User: How can a binder grip a site made largely of loops, where exposed backbone needs hydrogen-bond partners and nearby hydrophobic side chains need cover? The target is molybdenum cofactor guanylyltransferase from Alphaproteobacteria, and the design is a 64-residue helical minibinder.

Target: MHPVPLLSPHRRMSVWPGARQEANRVTMANDGPAIPGIVLAGGLARRMGGGDKGLCLLHGRPLLAHICARIRPQVAMLALNANGDPSRLTQALRQEADYPAWAPTTILPDRSPDFSGPLAGVLAGLAWAESHGFTHMLSVPGDTPFLPPDLVRRLWRARQGLTETSTEATRIALARSGDRTHPVIGIWPVMLKDSLAQALQNGMRRIGQFTAAFPVAHAEWAITAAGDPFININTPADLDHARLAGATFPS

Starting binder: MKLLERYEKYKLNNNQIVRAFFELAEKMKDEEIDKFKKEIVKLANKGDKKEIKEFLKFVDEYVE

Expert: The binder's second helix lies against the target's Ala34, Ala76 and Phe134, while its third and fourth helices meet the target's Trp16. All structures and binding effects here are computed, not measured. Each mutant is compared with the baseline, the best design so far.

User: Do arginine in place of Glu23, phenylalanine in place of Leu43 and tyrosine in place of Phe55 improve the binder's fit?

Expert: Phe55 rests on the target's Trp16, while Glu23 and Leu43 graze its Arg72 and Trp16, respectively. No, predicted binding is far worse. No reliable bound arrangement emerges, so no single mutation can be blamed.

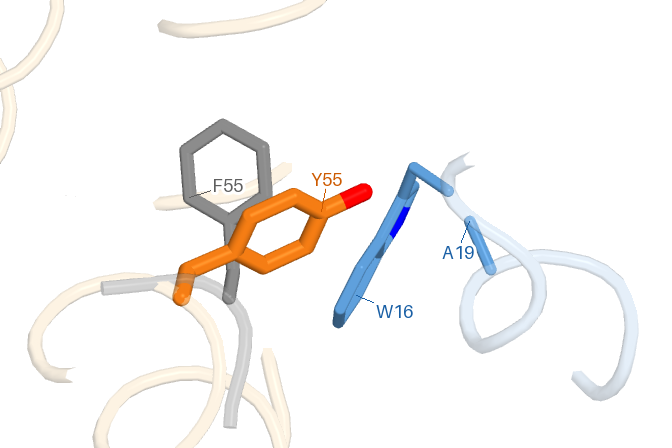
Tyrosine in place of Phe55, overlaid on the baseline pose near target Trp16 and Ala19, with the old side chain gray, the new orange and target residues blue. Each close-up shows one of several predicted models, with close polar atoms joined by dashes; a bond that most other predictions lack is treated as absent in the text.

User: Is glutamine in place of Glu61 worth pursuing?

Expert: Glu61, on helix 4, has no lasting target contact. Not for binding, which is predicted to stay about the same. Glutamine makes no steady contact either.

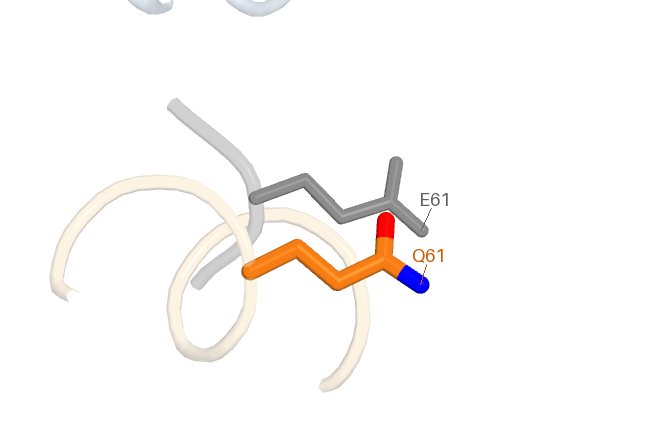
Glutamine in place of Glu61, with no target residue close enough to draw.

User: Imagine leucine in place of Arg19, lysine in place of Glu51 and arginine in place of Glu54. How would affinity compare?

Expert: Arg19 hydrogen-bonds to the target backbone at Arg72 and Val75, close to Arg72's like charge. Glu51 skims the target's Trp16 and Arg25, and Glu54 leans on that tryptophan. Predicted affinity is much lower, with no dependable pose. The charge reversals on helix 4 may contribute, but cannot be separated from the leucine.

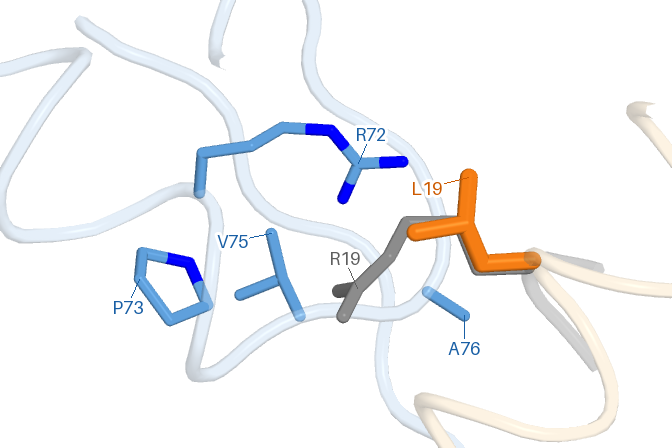
Leucine in place of Arg19, near target Arg72, Val75 and Ala76.

User: Does a mutant with aspartate in place of Asn15 and methionine in place of Val18 hold on more tightly?

Expert: On helix 2, Asn15 hydrogen-bonds to the target backbone at Ile35, Gln74 and Ala76, and Val18 nestles against target Ala34, Ala76 and Phe134. Seemingly not; the modelled grip loosens greatly, leaving the placement uncertain. A charge near backbone carbonyls or a longer side chain in a snug space could each be costly.

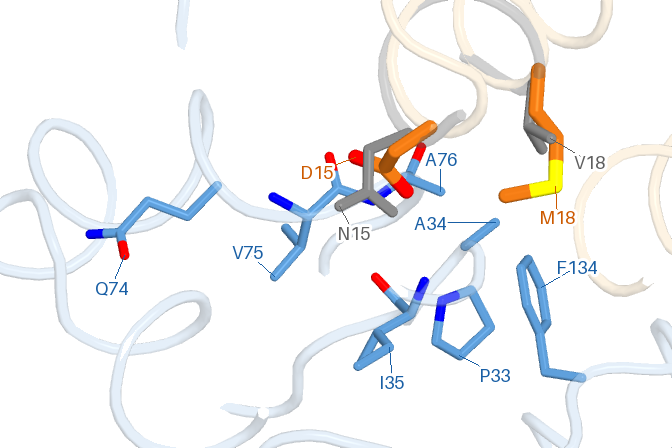
Aspartate in place of Asn15 and methionine in place of Val18, overlaid on the baseline pose near target Ala34, Val75 and Ala76.

User: Do alanine in place of Glu23, isoleucine in place of Phe55 and histidine in place of Tyr62 improve complementarity?

Expert: Glu23 and Tyr62 only brush the target's Arg72 and Met13, whereas Phe55 sits against its Trp16. No, computed binding worsens sharply, without a convincing pose. Both mutants that replace Phe55 fare badly, suggesting its ring matters, though neither isolates it.

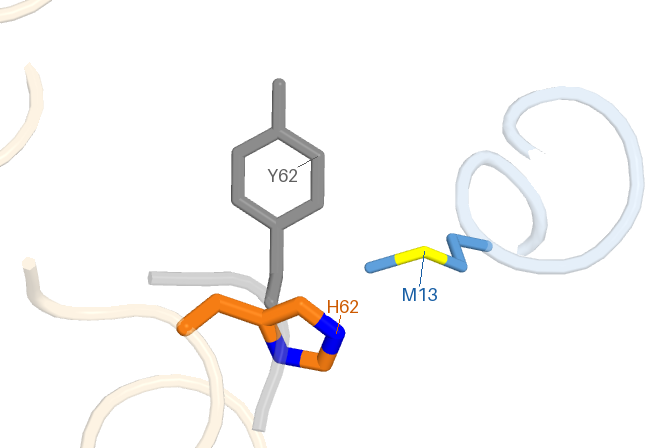
Histidine in place of Tyr62, overlaid on the baseline pose near target Met13.

User: Is the mutant with valine in place of Arg19 and isoleucine in place of Glu32 worth pursuing?

Expert: Arg19 bonds to the target backbone beside Arg72, and Glu32, on helix 3, has no steady partner. Yes, it is predicted to bind better and becomes the baseline. Val19 touches target Ala76, Ile32 makes no regular contact, and binder Asn45 gains a hydrogen bond to the target backbone at Gly133. Relief from repulsion between the arginines may outweigh the lost bonds.

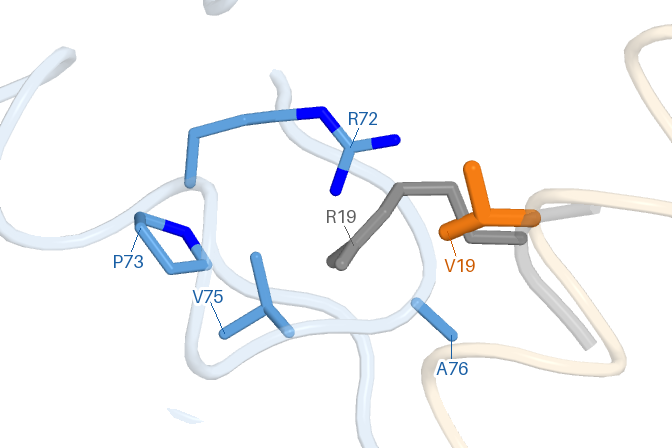
Valine in place of Arg19, near target Arg72 and Ala76.

User: Suppose this baseline has arginine in place of Val19 and tryptophan in place of Phe58. How would affinity compare?

Expert: Val19 meets target Ala76, and Phe58, on helix 4, lies along target Ser14, Val15 and Trp16. Expected affinity is lower. Arg19 recovers backbone hydrogen bonds, and Trp58 contacts target Met13 and Trp16. Returning a positive charge beside target Arg72 is a plausible cause, although the tryptophan confounds the comparison.

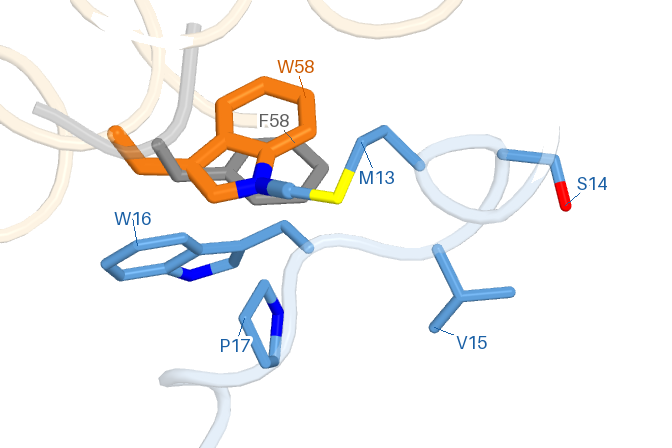
Tryptophan in place of Phe58, beside target Met13 through Pro17.

User: Does glutamine in place of Glu61 tighten the hold of this baseline?

Expert: Glu61 still lacks a steady partner. Seemingly not; the predicted grip stays similar. Glutamine just reaches target Arg12, probably too lightly to matter.

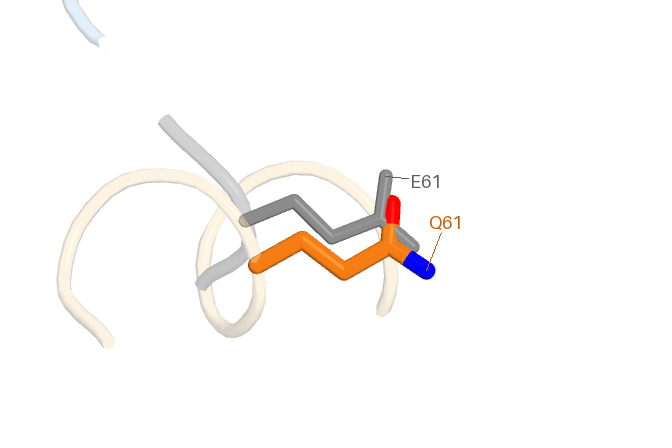
Glutamine in place of Glu61, with no target residue drawn.

User: Do tryptophan in place of Phe36, serine in place of Ala44 and tryptophan in place of Phe58 improve the fit?

Expert: Both phenylalanines touch target Trp16, Phe58 also meets Ser14 and Val15, and Ala44 skims the target's Gly32 to Ala34. Yes, predicted binding improves, and all three mutations carry forward. Trp36 contacts target Met13 and Ser14, and Ser44 hydrogen-bonds to the target backbone at Ala34. Trp58 covers target Met13, Val15, Trp16 and Pro17, and bonds to Met13's backbone. Broader rings and a well-placed hydroxyl may both help, but their shares are unresolved.

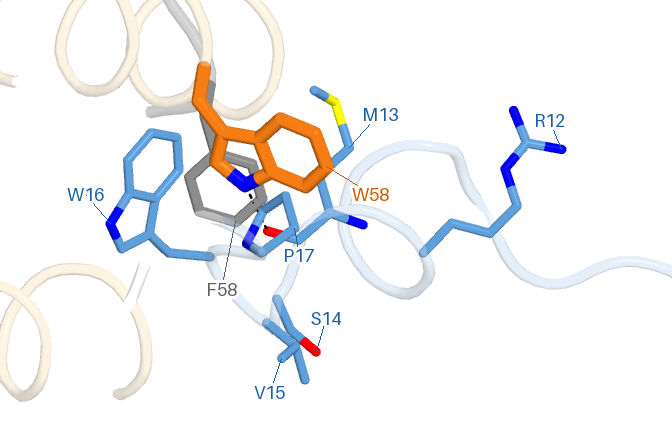
Tryptophan in place of Phe58, beside target Arg12 through Pro17.

User: Is threonine in place of Asn15 worth pursuing?

Expert: Asn15 bonds to the target backbone at Ile35, Gln74 and Ala76. Yes, the mutant is predicted to bind better and becomes the baseline. Thr15 simply rests against target Val75, without those bonds. The contacts do not explain the gain; perhaps a compact, less polar side chain costs less to bury.

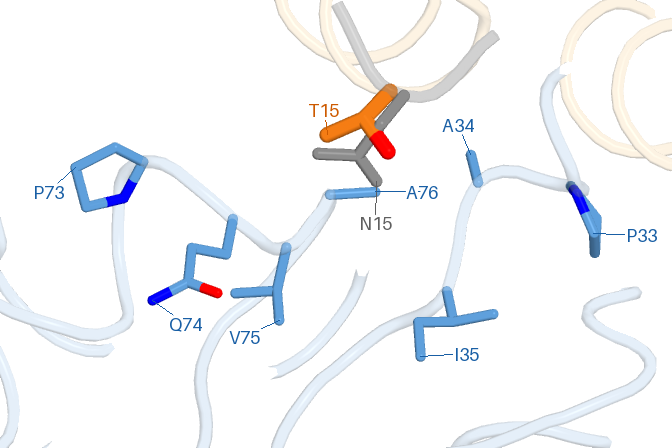
Threonine in place of Asn15, near target Ile35, Gln74, Val75 and Ala76.

User: Imagine only lysine in place of Arg6. How would affinity compare?

Expert: Arg6, on helix 1, makes no sustained target contact. Computed affinity is comparable. Lysine keeps the charge and likewise stays off the interface.

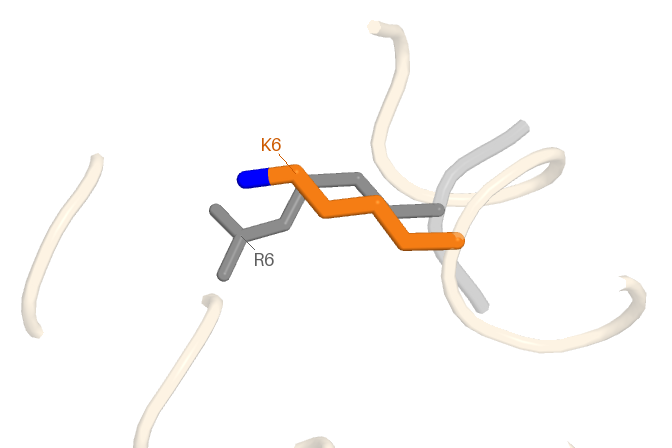
Lysine in place of Arg6, with no target residue close enough to draw.

User: Does asparagine in place of Asp48 give a firmer hold?

Expert: Asp48, in a binder loop, pairs with target Arg25 in the starting design but has no steady contact in this baseline. Seemingly not; the modelled grip is similar. Asparagine only grazes Arg25, so the charge appears dispensable here.

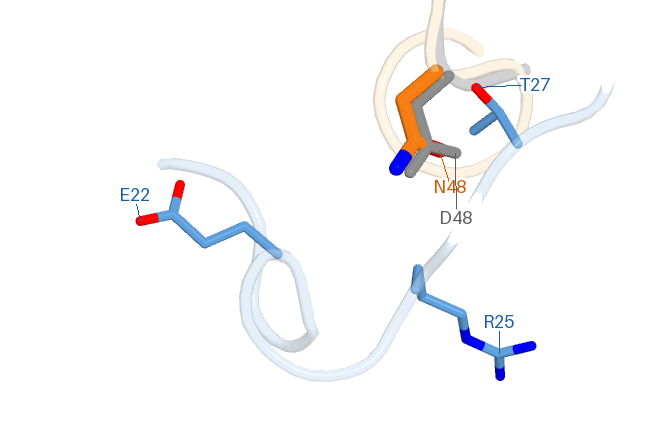
Asparagine in place of Asp48, near target Glu22, Arg25 and Thr27.

User: Do glutamate in place of Ile32 and aspartate in place of Glu64 improve complementarity?

Expert: Ile32 now leans on target Ser14, while the terminal Glu64 has no regular partner. No, predicted binding is essentially unchanged. Glu32 just brushes Ser14, Asp64 stays free, and binder Trp58 loses contact with target Met13. Tolerance of this reversal suggests that Val19 accounts for the gain it shared with Ile32.

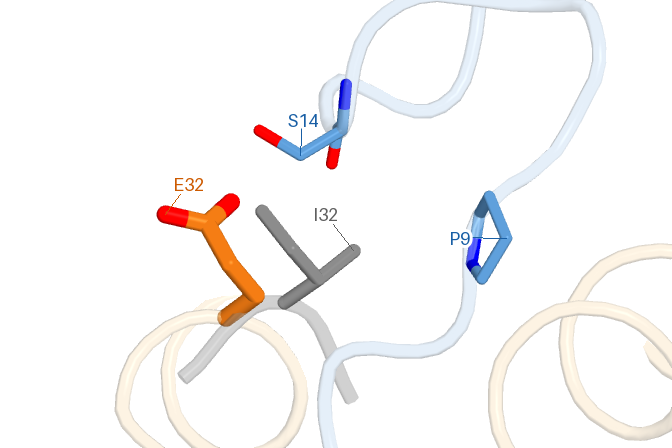
Glutamate in place of Ile32, near target Pro9 and Ser14.

User: Is a mutant with methionine in place of Val18, alanine in place of Lys38 and valine in place of Leu43 worth pursuing?

Expert: Val18 sits on target Ala34 and Ala76, Lys38 bonds to target Ser131's backbone and lies against His132, and Leu43 grazes target Ala19. No, it is predicted to bind far worse, with no trustworthy pose. Methionine again accompanies a steep drop, hinting at crowding, though losing the lysine could also matter.

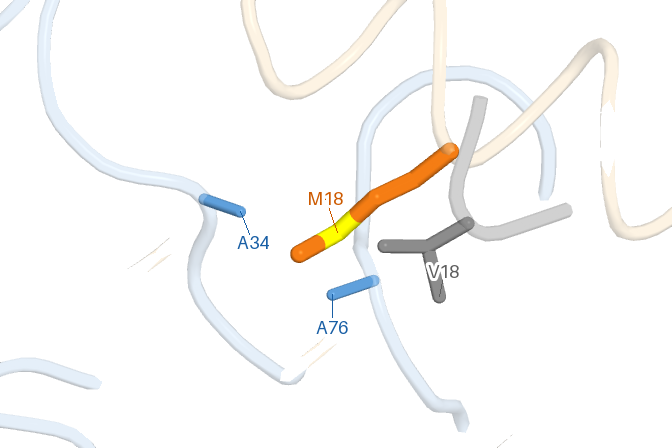
Methionine in place of Val18, near target Ala34 and Ala76.

User: Picture glutamate in place of Ile32 and asparagine in place of Trp36. How would affinity compare?

Expert: Both helix 3 residues touch target Ser14, and Trp36 also meets target Trp16. Expected affinity is roughly unchanged. Glu32 contacts target Met13, while Asn36 touches target Met13 and Val15 and hydrogen-bonds to Trp16's backbone. That bond may compensate for the missing ring.

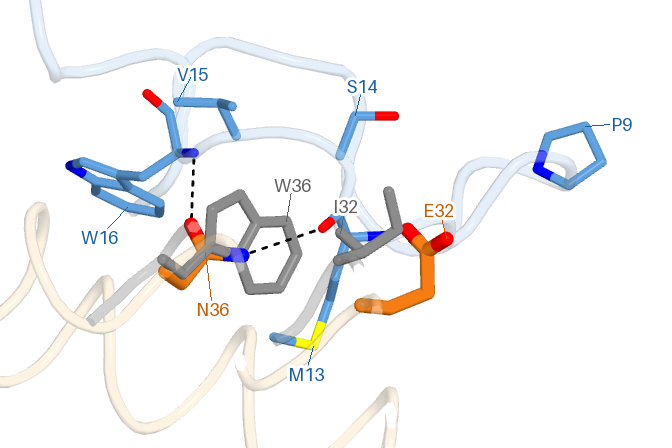
Asparagine in place of Trp36 and glutamate in place of Ile32, near target Met13 through Trp16.

User: Do leucine in place of Ile32, glutamate in place of Ser44 and phenylalanine in place of Tyr62 tighten the hold?

Expert: Ile32 touches target Ser14, Ser44 bonds to target Ala34's backbone, and Tyr62 covers target Met13 and Ser14. Seemingly not; the predicted grip is far looser, and the binder finds no reliable position. Glutamate may be too large and charged for the serine's site, but the other mutations remain suspects.

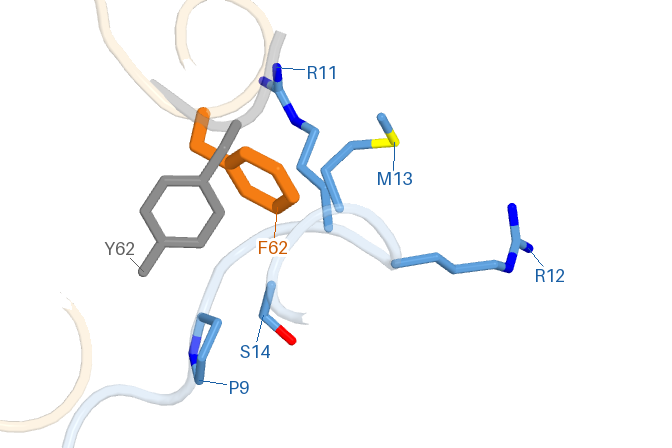
Phenylalanine in place of Tyr62, overlaid on the baseline pose near target Arg12, Met13 and Ser14.

User: Do glutamine in place of Glu51, valine in place of Glu54 and aspartate in place of Glu64 improve the fit?

Expert: Glu51 skims target Ala19 and Arg20, Glu54 brushes target Trp16, and Glu64 is unengaged. No, computed binding stays about the same. Gln51 settles against Ala19 and Val54 against Trp16, but this extra packing apparently adds little.

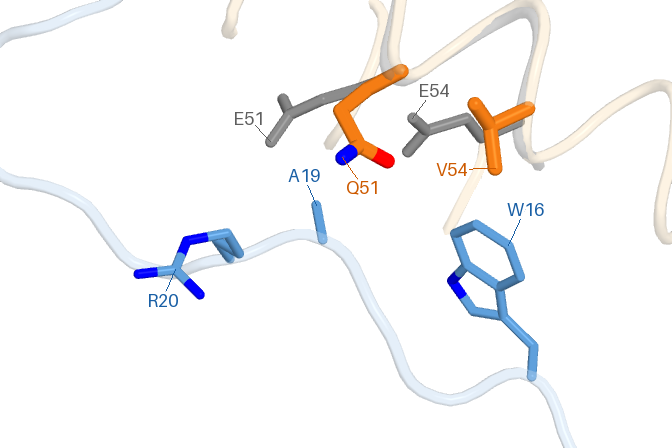
Glutamine in place of Glu51 and valine in place of Glu54, near target Trp16, Ala19 and Arg20.

User: Is a mutant with isoleucine in place of Asn45, tyrosine in place of Glu51 and serine in place of Glu54 worth pursuing?

Expert: Asn45 bonds to target Gly133's backbone and touches Thr135, while the glutamates graze the target's Trp16 loop. No, predicted binding is far worse. Ile45 contacts target Pro33 and Trp156 instead, and Tyr51 and Ser54 make only glancing contact. Since both glutamates tolerate other replacements, losing the asparagine's hydrogen bond is the likeliest cause.

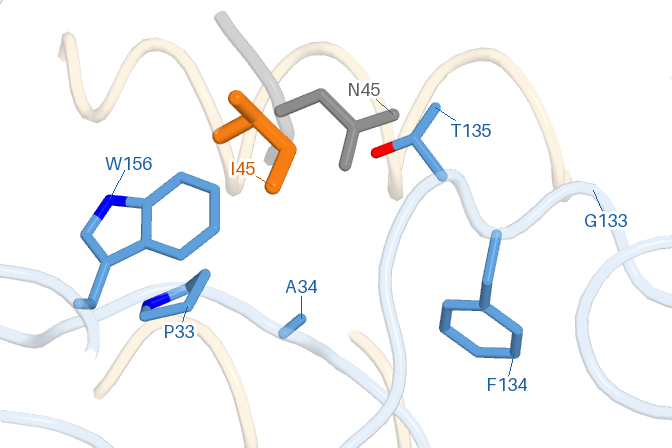
Isoleucine in place of Asn45, near target Pro33, Gly133, Thr135 and Trp156.

User: Which design comes out best overall?

Expert: It has threonine in place of Asn15, valine in place of Arg19, isoleucine in place of Glu32, serine in place of Ala44, and tryptophan in place of both Phe36 and Phe58. It is predicted to bind far better than the start, with a confidently modelled interface.

Final binder: MKLLERYEKYKLNNTQIVVAFFELAEKMKDEIIDKWKKEIVKLSNKGDKKEIKEFLKWVDEYVE

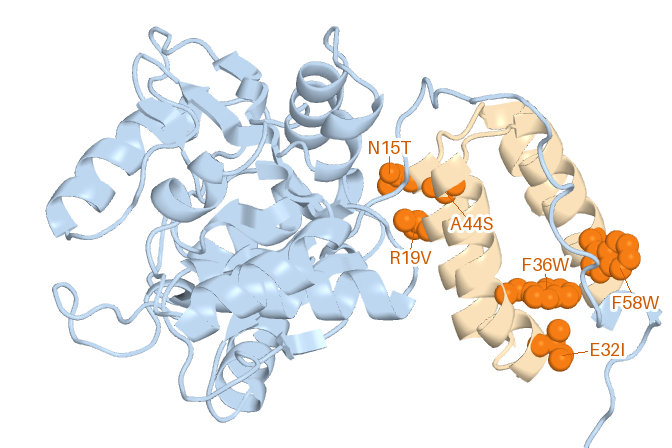
The final complex, with the target pale blue, the binder pale orange and side chains that differ from the start as orange spheres.

User: What does this target want from a binder?

Expert: The predictions favor compact side chains at binder positions 15, 18 and 19, against target Ala34, Val75 and Ala76, though only threonine at 15 shows its benefit in isolation. Nearby, binder Phe22, never varied, covers target Met77 and Phe134. They also favor aromatic rings at 55 and 58 around target Trp16, and hydrogen bonds to the target backbone from Lys38, Ser44 and Asn45. Binder positions 6, 32, 36, 48, 61 and 64 each tolerate some change.

With less certainty, because the mutations come in groups, the predictions argue against a positive charge at 19, acidic residues at 15 or 44, methionine at 18, a hydrophobic residue at 45, and replacing Phe55.